# Fitting a minibinder to a helix-turn-helix protein

The surface this binder covers is a helical face near the target's C-terminus, together with the short, acidic tail that follows it. The target is an HTH cro/C1-type domain-containing protein from Cyanobacteriota, and the sequence may represent just one of its domains.

Target sequence: MGKAGQALKQVLEEYGISQYSLSVAMDVERNNVHRWVNEKRDPTAETVVEIVRALKKLNPEASKAFVQIYLGDEQ

Starting minibinder, 89 residues: MSEEDLKGMSPLEKKKLRRFEAALKRKLGMSEEEAREIMRGFAELMRRIIAERARRTGLSVEEARERIVRDPKGFARAFQKFVGEALAQ

The predicted pose of the binder on its target:
Amino acid sequence: MGKAGQALKQVLEEYGISQYSLSVAMDVERNNVHRWVNEKRDPTAETVVEIVRALKKLNPEASKAFVQIYLGDEQ
Amino acid sequence: MSEEDLKGMSPLEKKKLRRFEAALKRKLGMSEEEAREIMRGFAELMRRIIAERARRTGLSVEEARERIVRDPKGFARAFQKFVGEALAQ
């Protein structure tokens, strides 16, 4: 599972956001969200930005949490 | 970040801020200008936190800075929180 996928999985669970609702907010098929959560490769930085924007629309606290977790290994 | 942005910082603090700035560009696709603005804001926040710590504890500004910067997990978490808040605005 990639770092963005790990962060996304954790945030969706913590904030009760379904993969379906995220896919609707991003205007993508649900399979894309499933893939990001489960694949070992991270999506592109451009896709990460779209995830952040979609999370912000759904729940700004979830968006903040995602960014914090995703940047969490920068020291 | 400009030299003025980094004024008064220790070598360790400058090194960490440069690494953070690079991460914004690499992981979040920020332009040079976007990353610089985020880092300037974080540096300003850290200056205020350091000054408050010095006032509350009676330490010099330099001693307060040292204690904050040498806490690597705490310093990194402050950065992560700042970026998350800035992007969620």
């Amino acid at each position: 599972m990639g770092k963005a996928g790990q962060a996304l999985k954790q945030v969706l669970e913590e904030y009760g956001i379904s993969q379906y609702s995220l896919s609707v907010a991003m205007d993508v098929e649900r399979n894309n969200v499933h893939r990001w959560v489960n694949e070992k490769r991270d999506p592109t930085a451009e896709t990460v930005v779209e995830i952040v924007r979609a999370l912000k629309k759904l729940n700004p606290e979830a968006s903040k949490a995602f960014v914090q977790i995703y940047l969490g290994d920068e020291q | 970040m400009s030299e003025e942005d980094l004024k008064g910082m220790s070598p360790l603090e400058k090194k960490k801020l440069r690494r953070f700035e690079a991460a914004l560009k690499r992981k979040l696709g920020m332009s040079e200008e976007e990353a610089r603005e985020i880092m300037r804001g974080f540096a300003e926040l850290m200056r205020r936190i350091i000054a408050e710590r010095a006032r509350r504890t009676g330490l010099s500004v330099e001693e307060a800075r040292e204690r904050i910067v040498r806490d690597p997990k705490g310093f990194a978490r402050a950065f992560q929180k700042f970026v998350g808040e800035a992007l969620a605005q």

The binder meets this surface with its helices 1 and 4. Each variant makes one change to the parent sequence, meaning the best design so far, and is compared with it. All structures and outcomes here are computed predictions, and none comes from a laboratory measurement.

## 1. E85F

Is predicted binding worse or better with E85F? Worse. In binder helix 4, E85 lies against target K64, whereas phenylalanine finds no stable partner. Binder A88 also shifts from target K64 to K56. The lysine probably favors an acidic neighbor over an aromatic one.

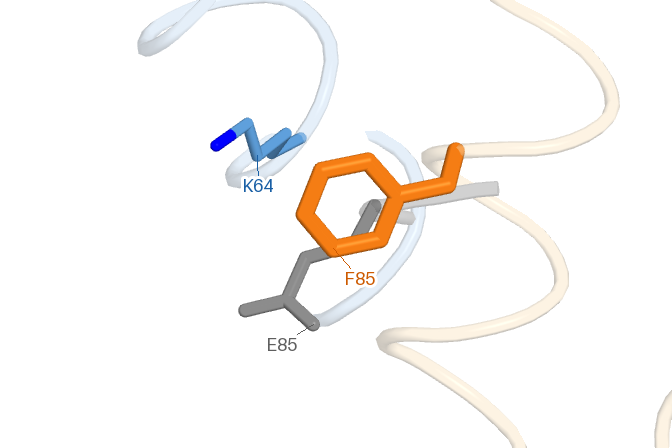
E85F near target K64, with the old side chain gray, the new one orange and target residues blue, as in all the close-ups. These views use one predicted model apiece and draw its polar contacts as dashes; the description keeps to bonds found in a majority of the models.

## 2. A76H

Is A76H a predicted upgrade over the parent sequence? No, it is a large downgrade. Binder A76, in helix 4, rests against target Q75. With histidine, the complex has no reliable predicted arrangement, which suggests little spare room beside the tail.

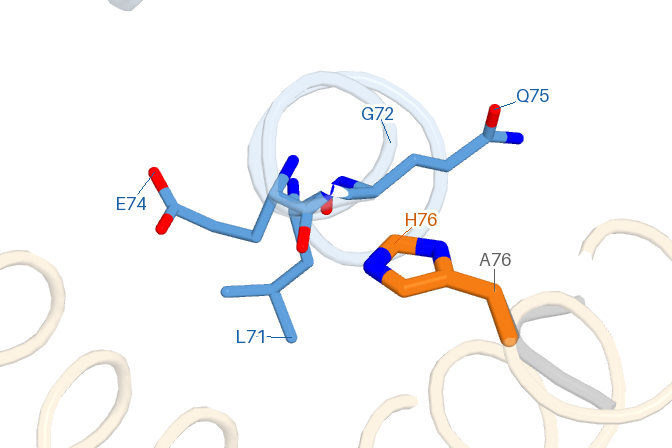
A76H with target L71, G72, E74 and Q75.

## 3. F79M

F79M: keep or toss, going by predicted binding? Toss; it worsens. Either side chain only grazes target L71, but farther along helix 4, binder V83 loses target V67 and binder A88 moves from target K64 to K56. The rigid ring may help seat this helix.

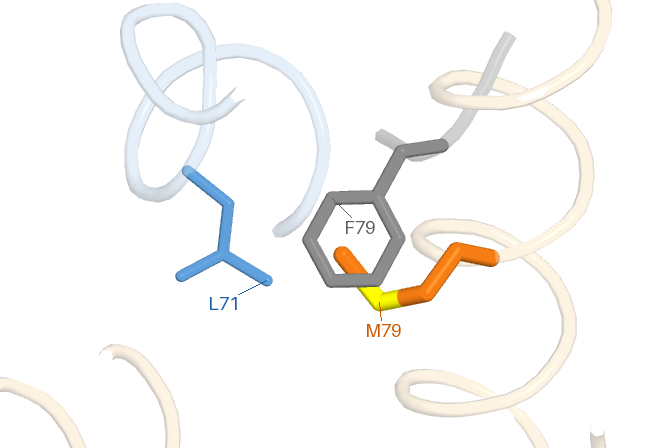
F79M beside target L71.

## 4. L28A

Does modelled binding get worse or better with L28A? Far worse. Binder L28, in helix 1, nestles against target Y70 and L71. Alanine leaves the placement uncertain, probably because a methyl group cannot fill this hydrophobic site.

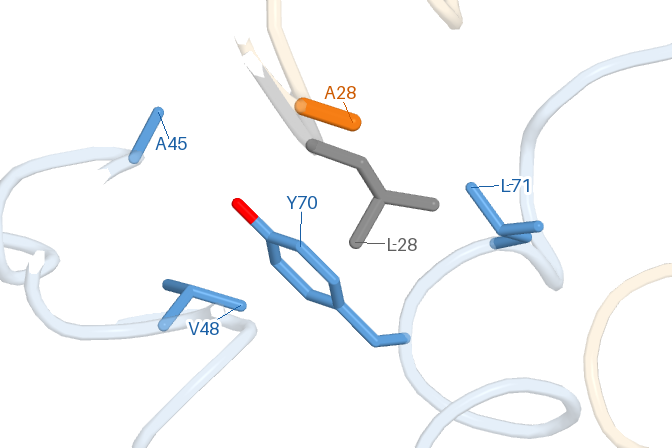
L28A laid onto the parent's pose, with target A45, V48, Y70 and L71.

## 5. K27L

Is K27L an upgrade in predicted binding? No, a downgrade. Binder K27, in helix 1, lies on target Y70, hydrogen-bonds to its backbone and forms salt bridges with target D73 and E74. Leucine packs against target K3, Y70, L71 and E74, while helix 4 contacts shift. Losing the salt bridges seems to outweigh relieving the like-charge pairing with target K3.

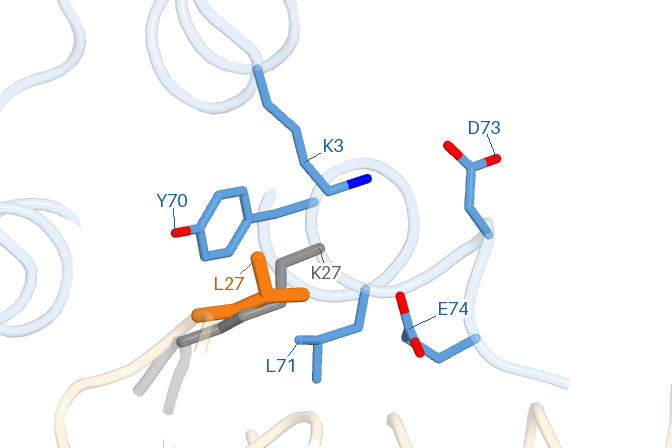
K27L among target K3, Y70, L71, D73 and E74.

## 6. R26I

Should we keep or toss R26I? Toss; predicted binding weakens. Binder R26, in helix 1, makes a salt bridge with target E74, while isoleucine merely brushes target A45. Binder Q80 gains a hydrogen bond to the backbone of target L71, apparently too little to replace the charge pair.

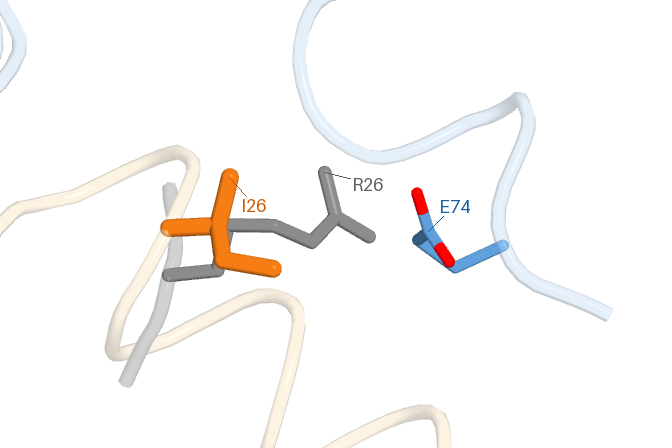
R26I near target E74.

## 7. R19K

Is binding expected to be worse or better with R19K? Neither; it is about the same. In helix 1, arginine skims target Q75, whereas lysine hydrogen-bonds to its backbone. Binder Q80 again bonds to the backbone of target L71. Extra hydrogen bonds need not help, perhaps because they replace bonds to water. The parent keeps R19.

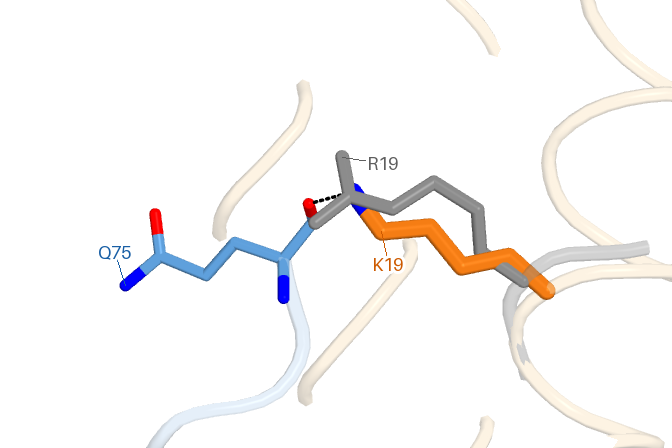
R19K near target Q75.

## 8. A76R

Does A76R upgrade predicted binding? No, it is a steep downgrade. Alanine's contact with target Q75 gives way to a complex that cannot be placed with confidence. Although the tail is acidic, arginine fares as histidine does, pointing to size as the problem.

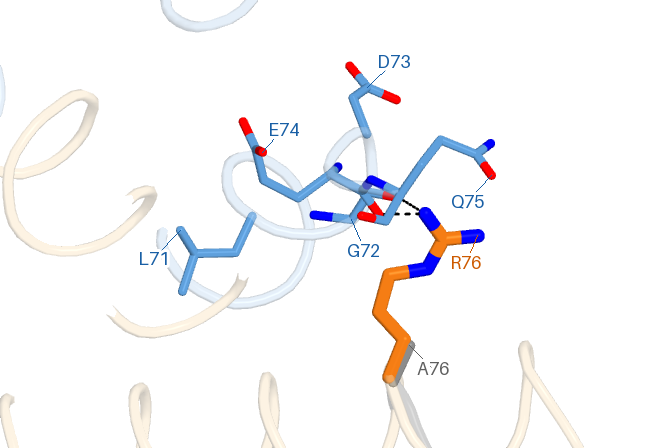
A76R beside target L71, G72, D73, E74 and Q75.

## 9. A88E

A88E: keep or toss? Toss; modelled binding worsens. Binder A88, at the end of helix 4, touches target K64. Glutamate might in principle pair with that lysine, yet no dependable binding arrangement emerges, so the contacts cannot tell us why it loses.

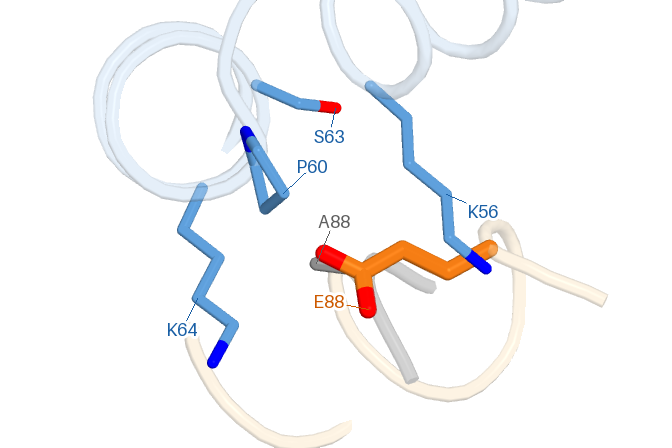
A88E with target K56, P60, S63 and K64.

## 10. A78Y

Is predicted binding worse or better with A78Y? Better, and this variant becomes the parent sequence. Neither residue at this helix 4 position makes lasting contact with the target. However, binder F79 now packs against target L71, and binder Q80 hydrogen-bonds to that leucine's backbone. Tyrosine may act indirectly by settling its neighbors.

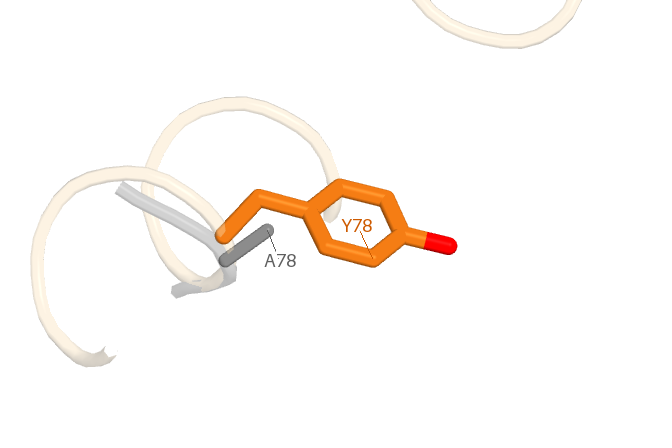
A78Y, with no target residue close enough to draw.

## 11. A23K

Is A23K a predicted upgrade over the new parent? No, a downgrade. Binder A23, in helix 1, sits against target E74. Lysine reaches target L71 and hydrogen-bonds to the backbone there and at E74. Meanwhile, binder F20, K27 and F79 lose their packing on target Q75, E74 and L71, respectively. The longer side chain appears to displace its neighbors.

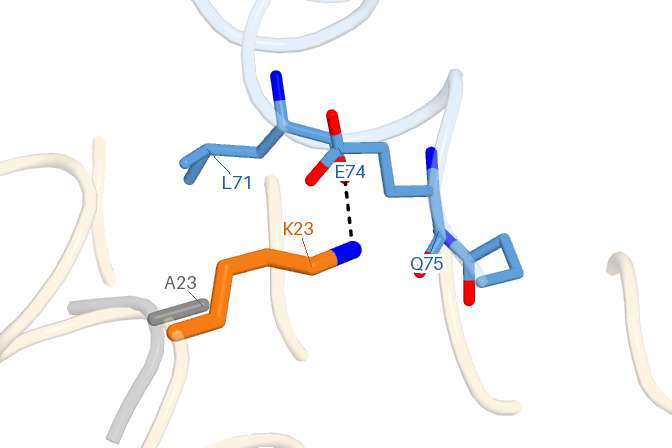
A23K with target L71, E74 and Q75.

## 12. L28M

Keep or toss L28M, judging by computed binding? Toss; it declines. Methionine retains leucine's contact with target Y70 but trades target L71 for V48. Both side chains are hydrophobic, so leucine's branched shape probably matters.

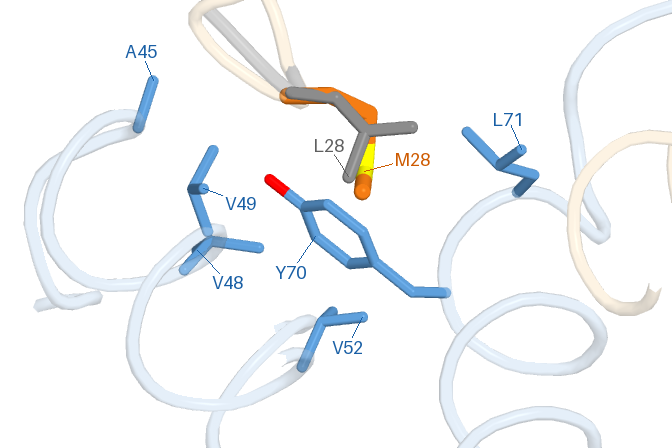
L28M among target V48, Y70, L71 and nearby residues.

## 13. E32P

Does E32P make predicted binding worse or better? Better, so it joins A78Y in the parent sequence. Neither glutamate nor proline holds a contact with the target, and the interface offers no explanation. Proline may stabilize the start of binder helix 2, where its constrained backbone often fits well.

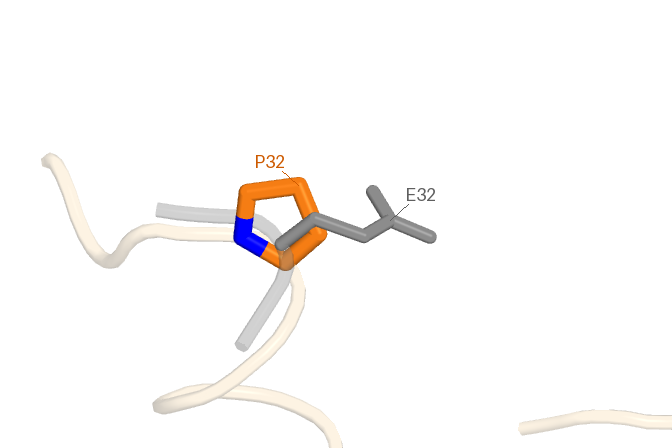
E32P, with no target residue near enough to show.

## 14. L28F

Is L28F an upgrade in modelled binding? No, a major downgrade. Replacing the leucine that meets target Y70 and L71 leaves no trustworthy pose. With smaller, more flexible and now bulkier replacements all losing, this site seems to need a close match in shape.

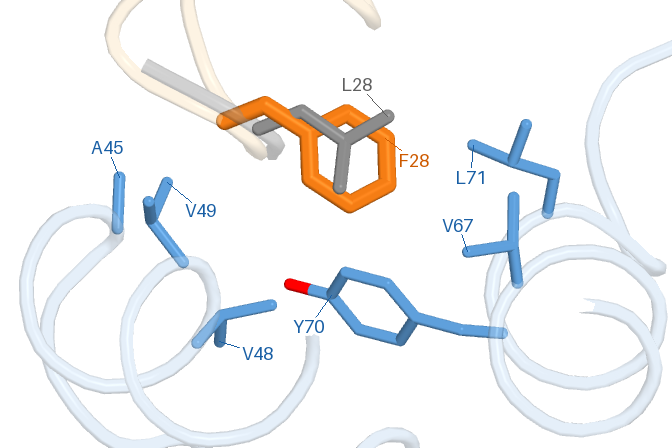
L28F laid onto the parent's pose, with target V48, V67, Y70, L71 and nearby residues.

## 15. A86K

A86K: keep or toss? Either; predicted binding is essentially unaffected. This helix 4 position has no consistent target partner before or after, which probably explains why it tolerates a charge. The parent retains A86.

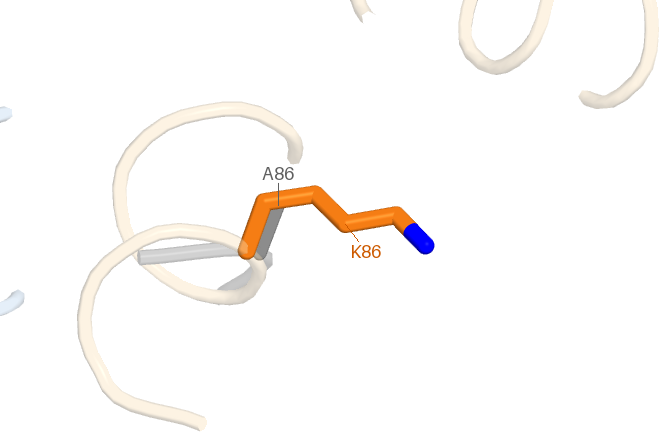
A86K, with no target residue within drawing range.

## 16. A23L

Is computed binding worse or better with A23L? Much worse. Leucine keeps alanine's contact with target E74 and adds target L71, but binder F79 and Q80 both stop packing on that leucine. As with lysine, added bulk here seems to crowd out other contacts.

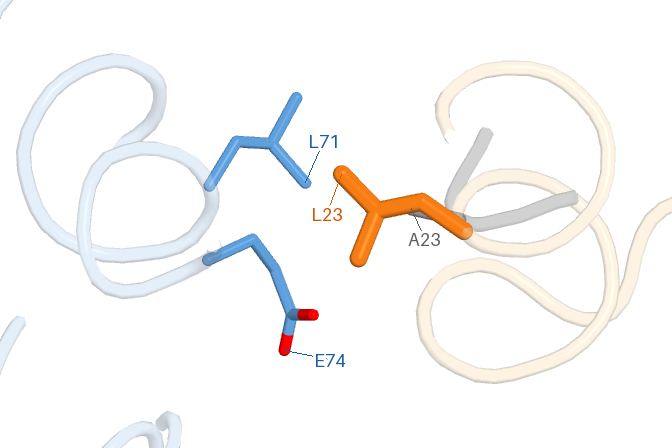
A23L against target L71 and E74.

## 17. Q80Y

Is Q80Y a predicted upgrade? No, a large downgrade. Binder Q80, in helix 4, lies against target Q68 and L71 and hydrogen-bonds to the L71 backbone. With tyrosine, the model cannot settle on a convincing complex. The ring may be too bulky to copy glutamine's fit.

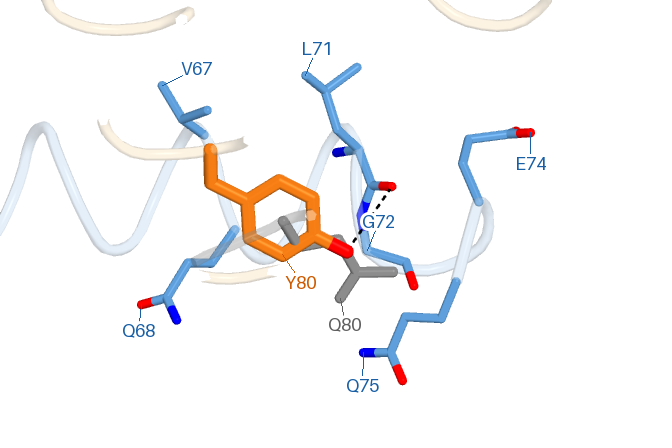
Q80Y with target Q68, L71, G72 and nearby residues.

## 18. Q80T

Do we keep or toss Q80T? Toss; predicted binding falls sharply. Threonine still touches target Q68 and L71, and binder K27 gains contact with that leucine, but the hydrogen bond from position 80 disappears. Both replacements suggest that glutamine's reach and amide tip suit this spot.

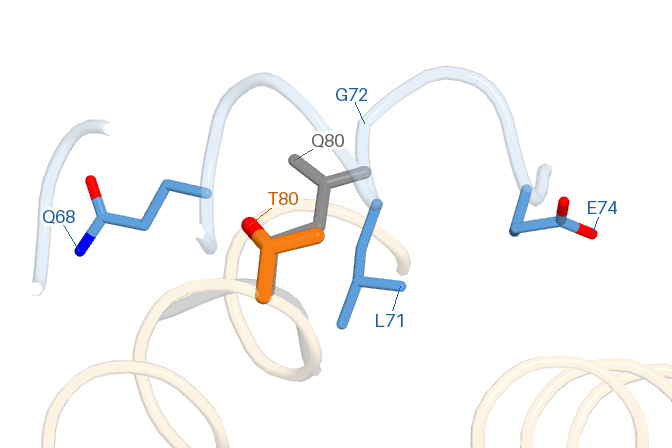
Q80T with target Q68, L71, G72 and E74.

## 19. G29A

Is predicted binding worse or better with G29A? Better, and the change is kept. In the loop after binder helix 1, glycine only grazes target A45, whereas alanine packs against target A45 and E46. Binder K27 also gains target L71, and binder K81 gains target Q68. The methyl group plausibly fills a small gap and stiffens the loop.

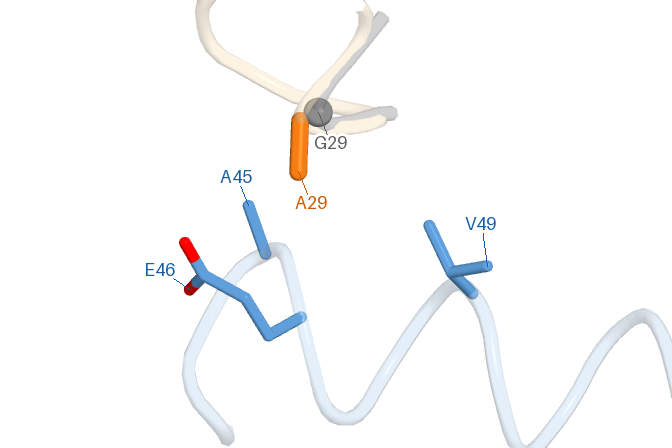
G29A beside target A45, E46 and V49.

## What this target wants

The best design carries G29A/E32P/A78Y, and its predicted binding is far better than the starting design's, with a confidently modelled interface.

Final sequence: MSEEDLKGMSPLEKKKLRRFEAALKRKLAMSPEEAREIMRGFAELMRRIIAERARRTGLSVEEARERIVRDPKGFARYFQKFVGEALAQ

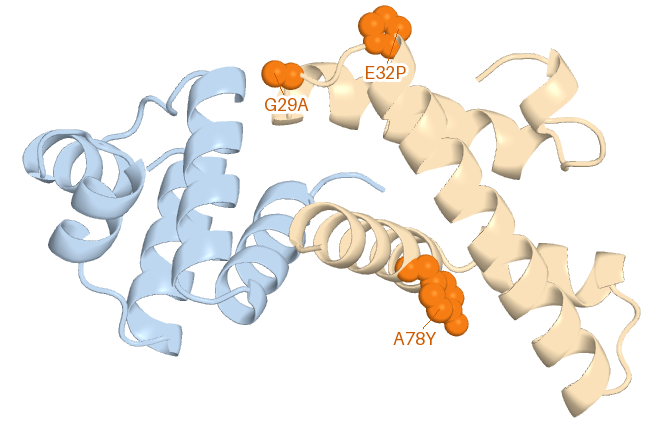
The final complex, with the target pale blue, the binder pale orange and side chains that differ from the start as orange spheres.

The predictions favor a closely fitted hydrophobic center around target Y70 and L71, supplied by leucine at binder position 28 and phenylalanine at 79, with glutamine at 80 reaching the target backbone. At the edges they favor matched charges: binder R26 and K27 against the acidic tail, and binder E85 beside target K64.

Alanine is favored at binder positions 23 and 76 against the tail, at 29 against target A45 and E46, and at 88 over glutamate. Away from the contact surface, proline at 32 and tyrosine at 78 improve predicted binding, possibly by steadying the binder itself.

The predictions argue against enlarging binder positions 23 and 76, reshaping 28 or 80, or trading the charged contacts for hydrophobic ones. A new contact is worth little if it displaces those already in place.